# Fitting an antibody to the loops of a cupin

A site made mostly of loops poses a mixed chemical problem: charged side chains, small hydrophobic patches and exposed backbone lie close together, and each calls for a different partner. Here the site belonged to a cupin type-2 domain-containing protein from Acetobacteraceae, and the binder was an antibody Fv. All structures and effects on binding came from a prediction model's assessment of the interface, not from measurement.

Target: MSASRTLPPSARPFTRSAEAETTVITAVEGRPLPGPVRLRTLAVTPSMVFVETTFAPGVGSPPHSHADHDSIVYVVRGRMRVTIGGETWEAGPGDAFQHLPGVVHHMEALEETVTVEVKSPPVRTW

Starting Fv: VH: QVQLQESGPGLVKPSETLSLTCTVSGGSISGIPLTWIRQPPGKGLEWIGYIINSRYTNYNPSLKSRVTISVDTSKSQFSLKLSSVTAADTAVYYCATNGDEGDPFPGVYRVWGHGTTVTVSS VL: DIQMTQSPSSVSASVGDRVTITCRASQGILDVLAWYQQKPGKAPKLLIYAADILESGVPSRFSGSGSGTDFTLTISSLQPEDFATYYCQQFFSTSITFGQGTKVEIK

Folding the sequences together gives this model.
């Protein structure tokens, strides 16, 4: 795999939440977002990256897919409409879903929503 | 720049297995959808399926029971096997891909092989 | 499967004409649609993806529009090299499907 978007591993094995860097992102996989999204990179290993994302109501991701990684998303709080491979659900706290390579997915927050997501390998998609 | 070339026999007998190979050059075979698409004479395009990273497959539901797509990374090749063929499987067969690792739309096809004609006949 | 239905099946047109081709999906696919051009004996060529994004190197006389179930490809001023068959493709679901094609012929 090319290292052109691979994130470098975290220097330490522990991350305090207050010290995690917040990035405001405006695109995912090259597609513009309908509004700004707050992303925090919580941890990176040679095998995976773990991020937290905060969405305002009506914000999410446009339809997109990726071939170079898969990911699992977990809803910490809020409510989100998710479409994966042409099928749609509403996800609330405790729900999880996956984004496999080649599968188009789309998300829209129905209220302020916080998710965590693991991606493997650890690629920067923003 | 990634380039694709199909190869395999042009004539297959009914009930046998159609077997084609696509050779990938000018780039990595990893991290891109390795796709087969066919076109019967005078008709439209039909997606057969893809494989990503030797592991993640999706196949056309109408063909799924007869289709296997596999990868030989050491030869930079991927293959199509379609079993139990009939005259309805006569077509030009294309391999295709989005052409670039990290493309936000791996489900569109920017790079195609030249196509190879397969005739199913006694 | 999501069925993609193109209209018309063929159109006869002259150089300089505006040509409009439609594609209807059997269910909503958001903007997850591509358009291809195919000339006889050749592989298809990507023109437009995400319903309205022009592929690099494709002339600006080509444009796409639509979302949901109804999509349109427009050639604003037909050129001699544009006589071909055009296909739409959805890639919204895990089962990718193409329209049946629209042939653009010289009048």

Numbering is sequential along each chain. Each candidate was made from, and compared with, the best design so far.

## The CDR3 loops and their neighbours

Candidate 1 carried heavy-chain P33F+F105Q. P33 had grazed target A67, and F105 had rested against target R31. Predicted affinity fell sharply. The model found no reliable pose, so neither mutation could be singled out.

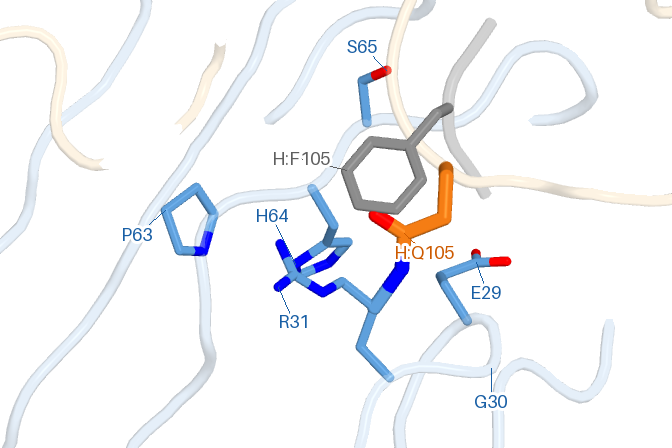
Heavy-chain F105Q, with the old side chain in gray, the new one in orange, and target residues including R31 and P63 in blue. Here and below, any dashes link polar atoms that lie close in one sampled model; the text counts only contacts that most of the models share.

Candidate 2 combined heavy-chain P106Q with light-chain F92K. The proline had lain along target S65, H66 and A67, while the phenylalanine had covered target T83 and G86, bonding backbone to backbone with the latter. The predicted loss was large, and the pose was uncertain. Flexible polar side chains may have been poor substitutes for these rings.

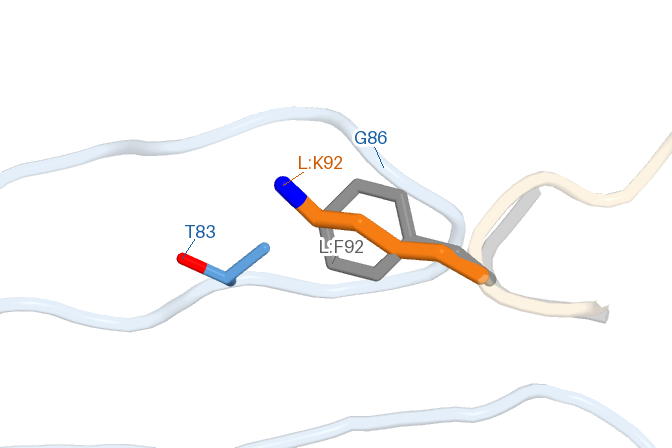
Light-chain F92K beside target T83 and G86.

Candidate 3 changed that same phenylalanine alone, with light-chain F92Y. Predicted affinity rose, and the mutation was kept. The tyrosine still met target G86 and now touched and hydrogen-bonded to target H106. Its hydroxyl probably gave the histidine a partner without sacrificing the aromatic ring.

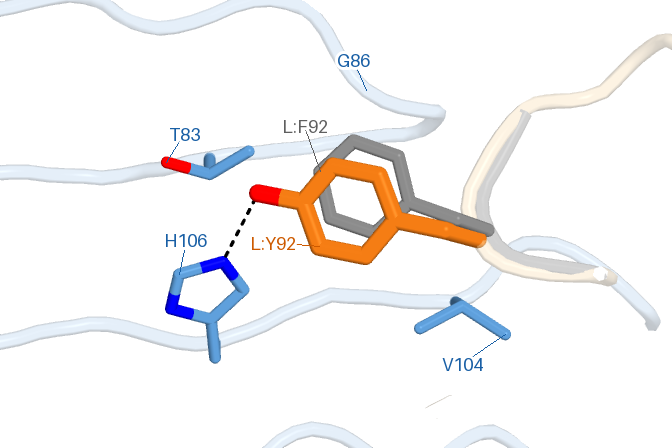
Light-chain F92Y with target T83, G86 and H106.

Candidate 4 paired heavy-chain P106V, at the proline along target S65 to A67, with light-chain L30D, whose leucine had touched target P63 and H106. The pair was predicted to stabilize the complex and was carried forward. The valine added contact with target G102 and a backbone hydrogen bond to target S65; the aspartate retained only P63. Valine has the backbone NH that proline lacks, a plausible advantage, though neither mutation was tested alone.

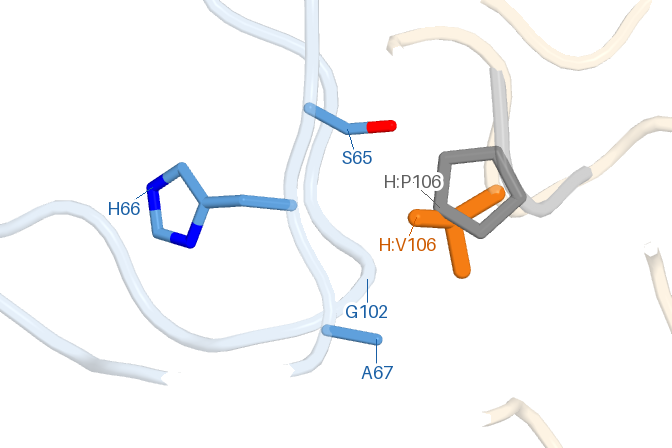
Heavy-chain P106V with target S65, H66, A67 and G102.

Candidate 5 introduced heavy-chain S30T+G102D+Y109F. Of the old residues, only the glycine had even brushed the target, at E29. Predicted affinity was essentially unchanged, and the set was dropped. Heavy-chain E101 gained hydrogen bonds to the backbone of target M1 and S2, perhaps offset by repulsion between the new aspartate and target D68.

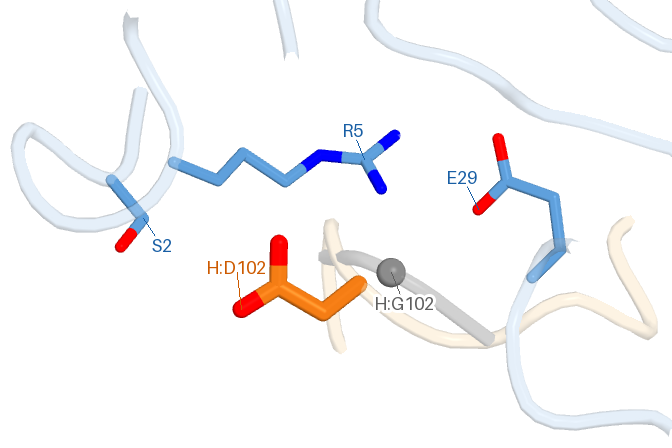
Heavy-chain G102D with target S2, R5 and E29.

## Around target E29 and R31

Candidate 6 joined heavy-chain I52G to light-chain D31I+S93T. The isoleucine had contacted target A67 and P101, the aspartate had formed a salt bridge with target R31, and the serine had skimmed target G85 and G86. A large predicted loss followed, with no dependable placement of the antibody. Removing both a hydrophobic contact and a charge pair was a likely cause.

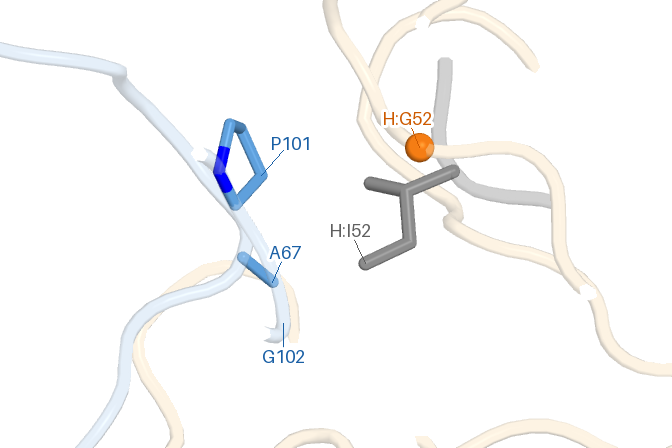
Heavy-chain I52G near target A67, P101 and G102.

Candidate 7 carried heavy-chain F105L and light-chain D31E+Y92F. F105 and D31 had both engaged target R31, and Y92 had bonded to target H106. Predicted affinity fell steeply. The glutamate preserved the salt bridge, but the leucine made only glancing contacts. Position 92 lost its bond to H106, although light-chain D30 gained one. Undoing the tyrosine's earlier gain probably contributed, as may the looser fit of leucine.

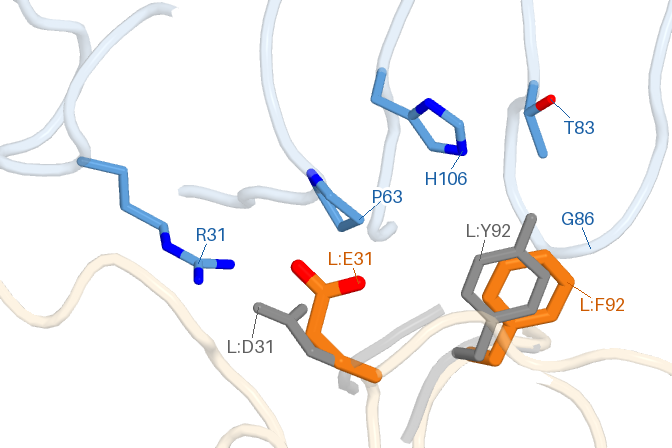
Light-chain D31E+Y92F with target R31, P63 and H106.

Candidate 8 introduced heavy-chain S30T+N98S+D103V. Neither S30 nor N98 had held a lasting target contact, and D103 had only grazed target S65. The result was a predicted gain, and all three were retained. T30 bonded backbone to backbone with target M1, V103 settled against target E29, and S98 stayed out of contact. Heavy-chain F105 also spread onto target P63, H64 and V104, while heavy-chain P104 lost a hydrogen bond to target S65. Removing a negative charge near E29 may have helped the loop settle, but the mutations could not be credited separately.

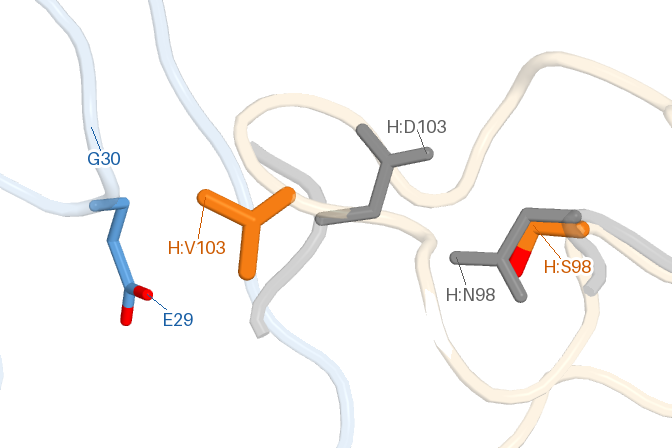
Heavy-chain N98S+D103V with target E29 and G30.

## The target loops bearing P63 and G102

Candidate 9 combined heavy-chain Y50N with light-chain D30S. The tyrosine had touched target G102 and hydrogen-bonded to its backbone, and the aspartate had met target P63. Predicted affinity fell. Asparagine, probably too short to span the gap, made no stable contact, and serine scarcely reached P63.

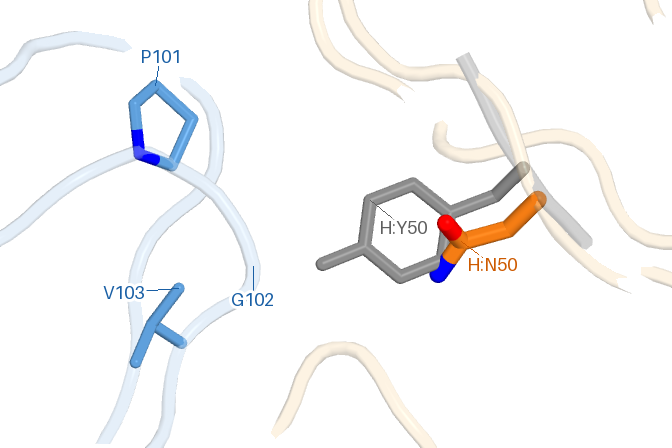
Heavy-chain Y50N near target P101, G102 and V103.

Candidate 10 paired heavy-chain V106P with light-chain D30Y. The valine had bonded to target S65 and touched H66, A67 and G102; the aspartate had lain against target P63. This pair was predicted to destabilize the complex. Although the tyrosine reached target H106, the proline lost the S65 bond and G102 contact, again suggesting a role for the backbone NH.

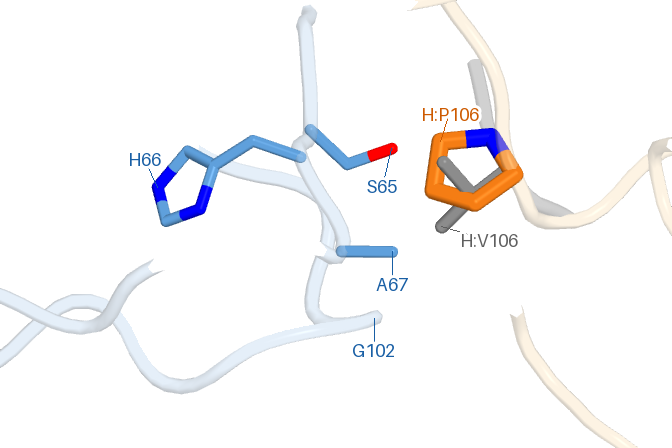
Heavy-chain V106P with target S65, H66, A67 and G102.

Candidate 11 carried heavy-chain I52H+F105G and light-chain S93T. I52 had met target A67 and P101, F105 had spanned target R31, P63, H64 and V104, and S93 had brushed target G85 and G86. The predicted loss was severe, and no trustworthy pose emerged. Deleting such a well-connected ring was one plausible cause.

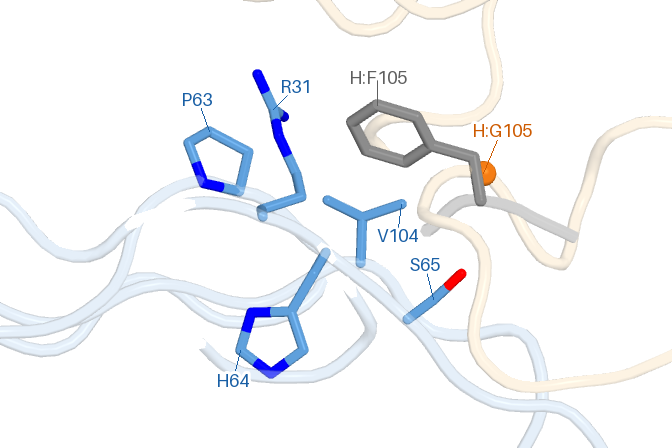
Heavy-chain F105G with target R31, P63, H64 and V104.

Candidate 12 was light-chain Q27N, at a glutamine that had just reached target G86. Predicted affinity held about level, and the mutation was not kept. The asparagine had no lasting contact and light-chain T94 lost touch with target V103, suggesting that neither contact contributed much.

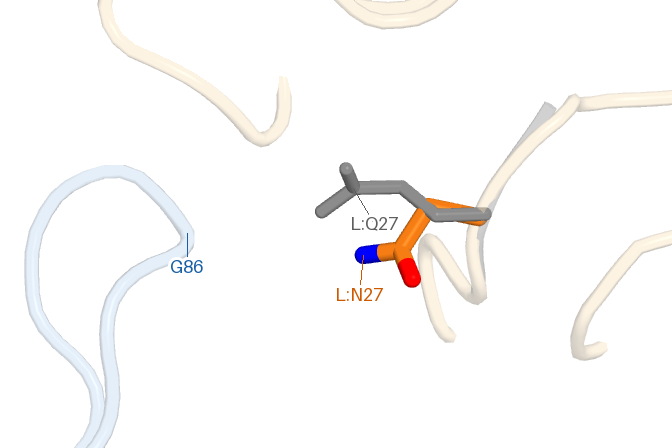
Light-chain Q27N near target G86.

Candidate 13, light-chain V32L, enlarged a valine seated against target P63 and V104. Predicted affinity fell sharply. Leucine kept both contacts, but heavy-chain P104 lost target R31 and its backbone bond with target S65, heavy-chain F105 lost P63, and heavy-chain E101 approached the like-charged target D68. The extra bulk probably displaced CDR-H3: a residue can keep its own contacts while disturbing those of its neighbours.

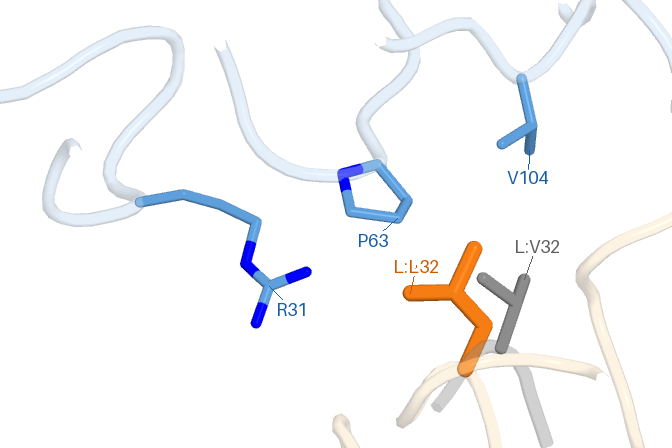
Light-chain V32L with target R31, P63 and V104.

Candidate 14 combined light-chain V32I, at that same valine, with heavy-chain Y56L. The tyrosine had touched target P101 and hydrogen-bonded to target D70. Together they were predicted to destabilize the complex greatly. Both new residues kept their hydrophobic contacts, but leucine could not bond to D70, and heavy-chain F105 and Y50 lost packing against target V104 and G102, respectively. The missing hydroxyl, crowding at position 32, or both could have been responsible.

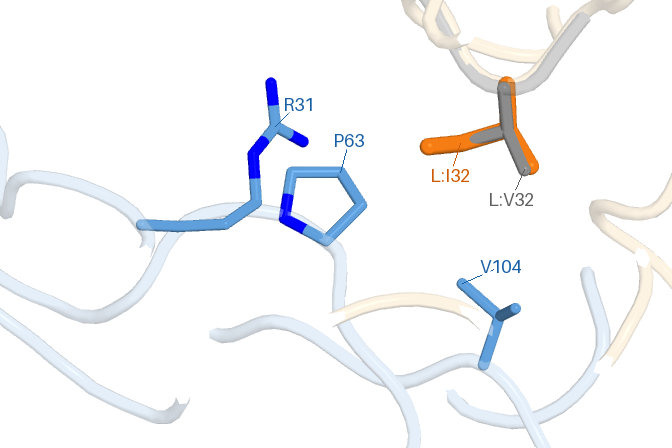
Light-chain V32I with target R31, P63 and V104.

## From target S65 across to H106

Candidate 15 joined heavy-chain F105D to light-chain D30Y+Y92K. F105 had covered the patch around target R31 and P63, D30 had touched P63, and Y92 had engaged target T83, G86 and H106. A large predicted loss resulted. The new aspartate bonded to target S65, the new tyrosine reached H106, and the lysine shifted to P63, while heavy-chain N53 and Y56 lost their bonds to target A67 and D70. The new contacts apparently could not replace those of the two original rings.

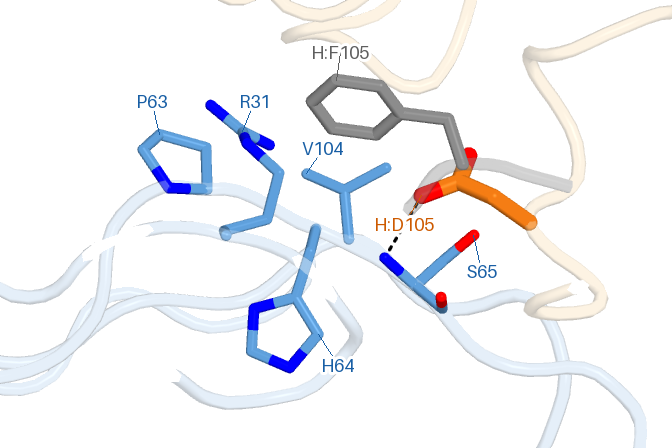
Heavy-chain F105D with target R31, P63 and S65.

Candidate 16 was heavy-chain P104K. The proline had rested on target E29 and R31 and bonded backbone to backbone with target S65. Predicted affinity fell. Lysine only brushed E29 and S65, forming no salt bridge despite the nearby acid. Proline's rigidity had probably held the loop in position.

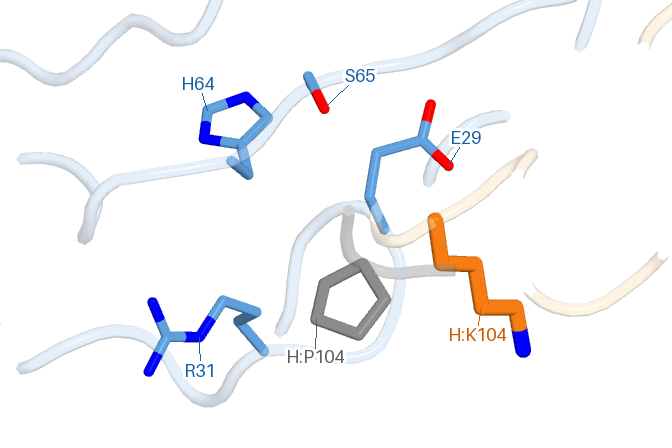
Heavy-chain P104K with target E29, R31 and S65.

Candidate 17 carried heavy-chain T30S and light-chain D31F+Y92W. The old residues had supplied, respectively, the backbone bond to target M1, the salt bridge to target R31 and the hydrogen bond to target H106. Predicted affinity fell steeply. All three interactions disappeared, although both new rings contacted target P63. Added hydrophobic surface seemed a poor exchange for matched polar partners.

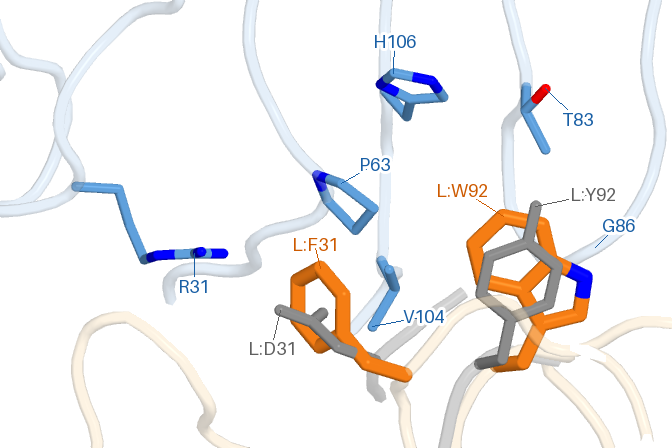
Light-chain D31F+Y92W with target R31, P63 and H106.

## The whole interface

Candidate 8 was the best design overall, with a confidently modelled interface and a large predicted gain over the start. It carried heavy-chain S30T+N98S+D103V+P106V and light-chain L30D+F92Y.

Final Fv: VH: QVQLQESGPGLVKPSETLSLTCTVSGGSITGIPLTWIRQPPGKGLEWIGYIINSRYTNYNPSLKSRVTISVDTSKSQFSLKLSSVTAADTAVYYCATSGDEGVPFVGVYRVWGHGTTVTVSS VL: DIQMTQSPSSVSASVGDRVTITCRASQGIDDVLAWYQQKPGKAPKLLIYAADILESGVPSRFSGSGSGTDFTLTISSLQPEDFATYYCQQFYSTSITFGQGTKVEIK

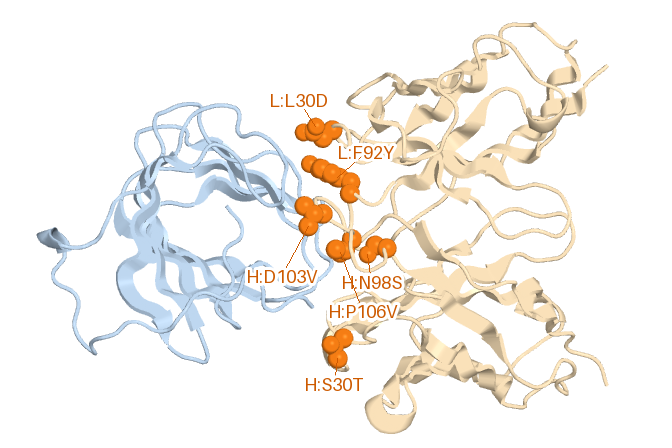
The final complex, with the target in pale blue, the binder in pale orange, and side chains that differ from the start as orange spheres.

In the heavy chain, the predictions favored a hydrophobic CDR-H3 stretch: V103 against target E29, a rigid P104, an aromatic F105 over target R31 and P63, and V106 with its backbone available to target S65. Beside it, they favored hydrophobic I52 and tyrosines at 50 and 56, reaching the target G102 backbone and D70. In the light chain, they favored a compact V32, a Y92 hydroxyl for target H106, an acidic D31 opposite target R31, and D30 beside target P63.

Single mutations supported the preferences at heavy-chain 104 and light-chain 32 and 92; the others rested on combined changes and were less certain. The predictions argued against enlarging light-chain V32, replacing heavy-chain P104 with lysine, removing the ring at heavy-chain 105, and trading specific hydrogen bonds or the salt bridge for hydrophobic bulk.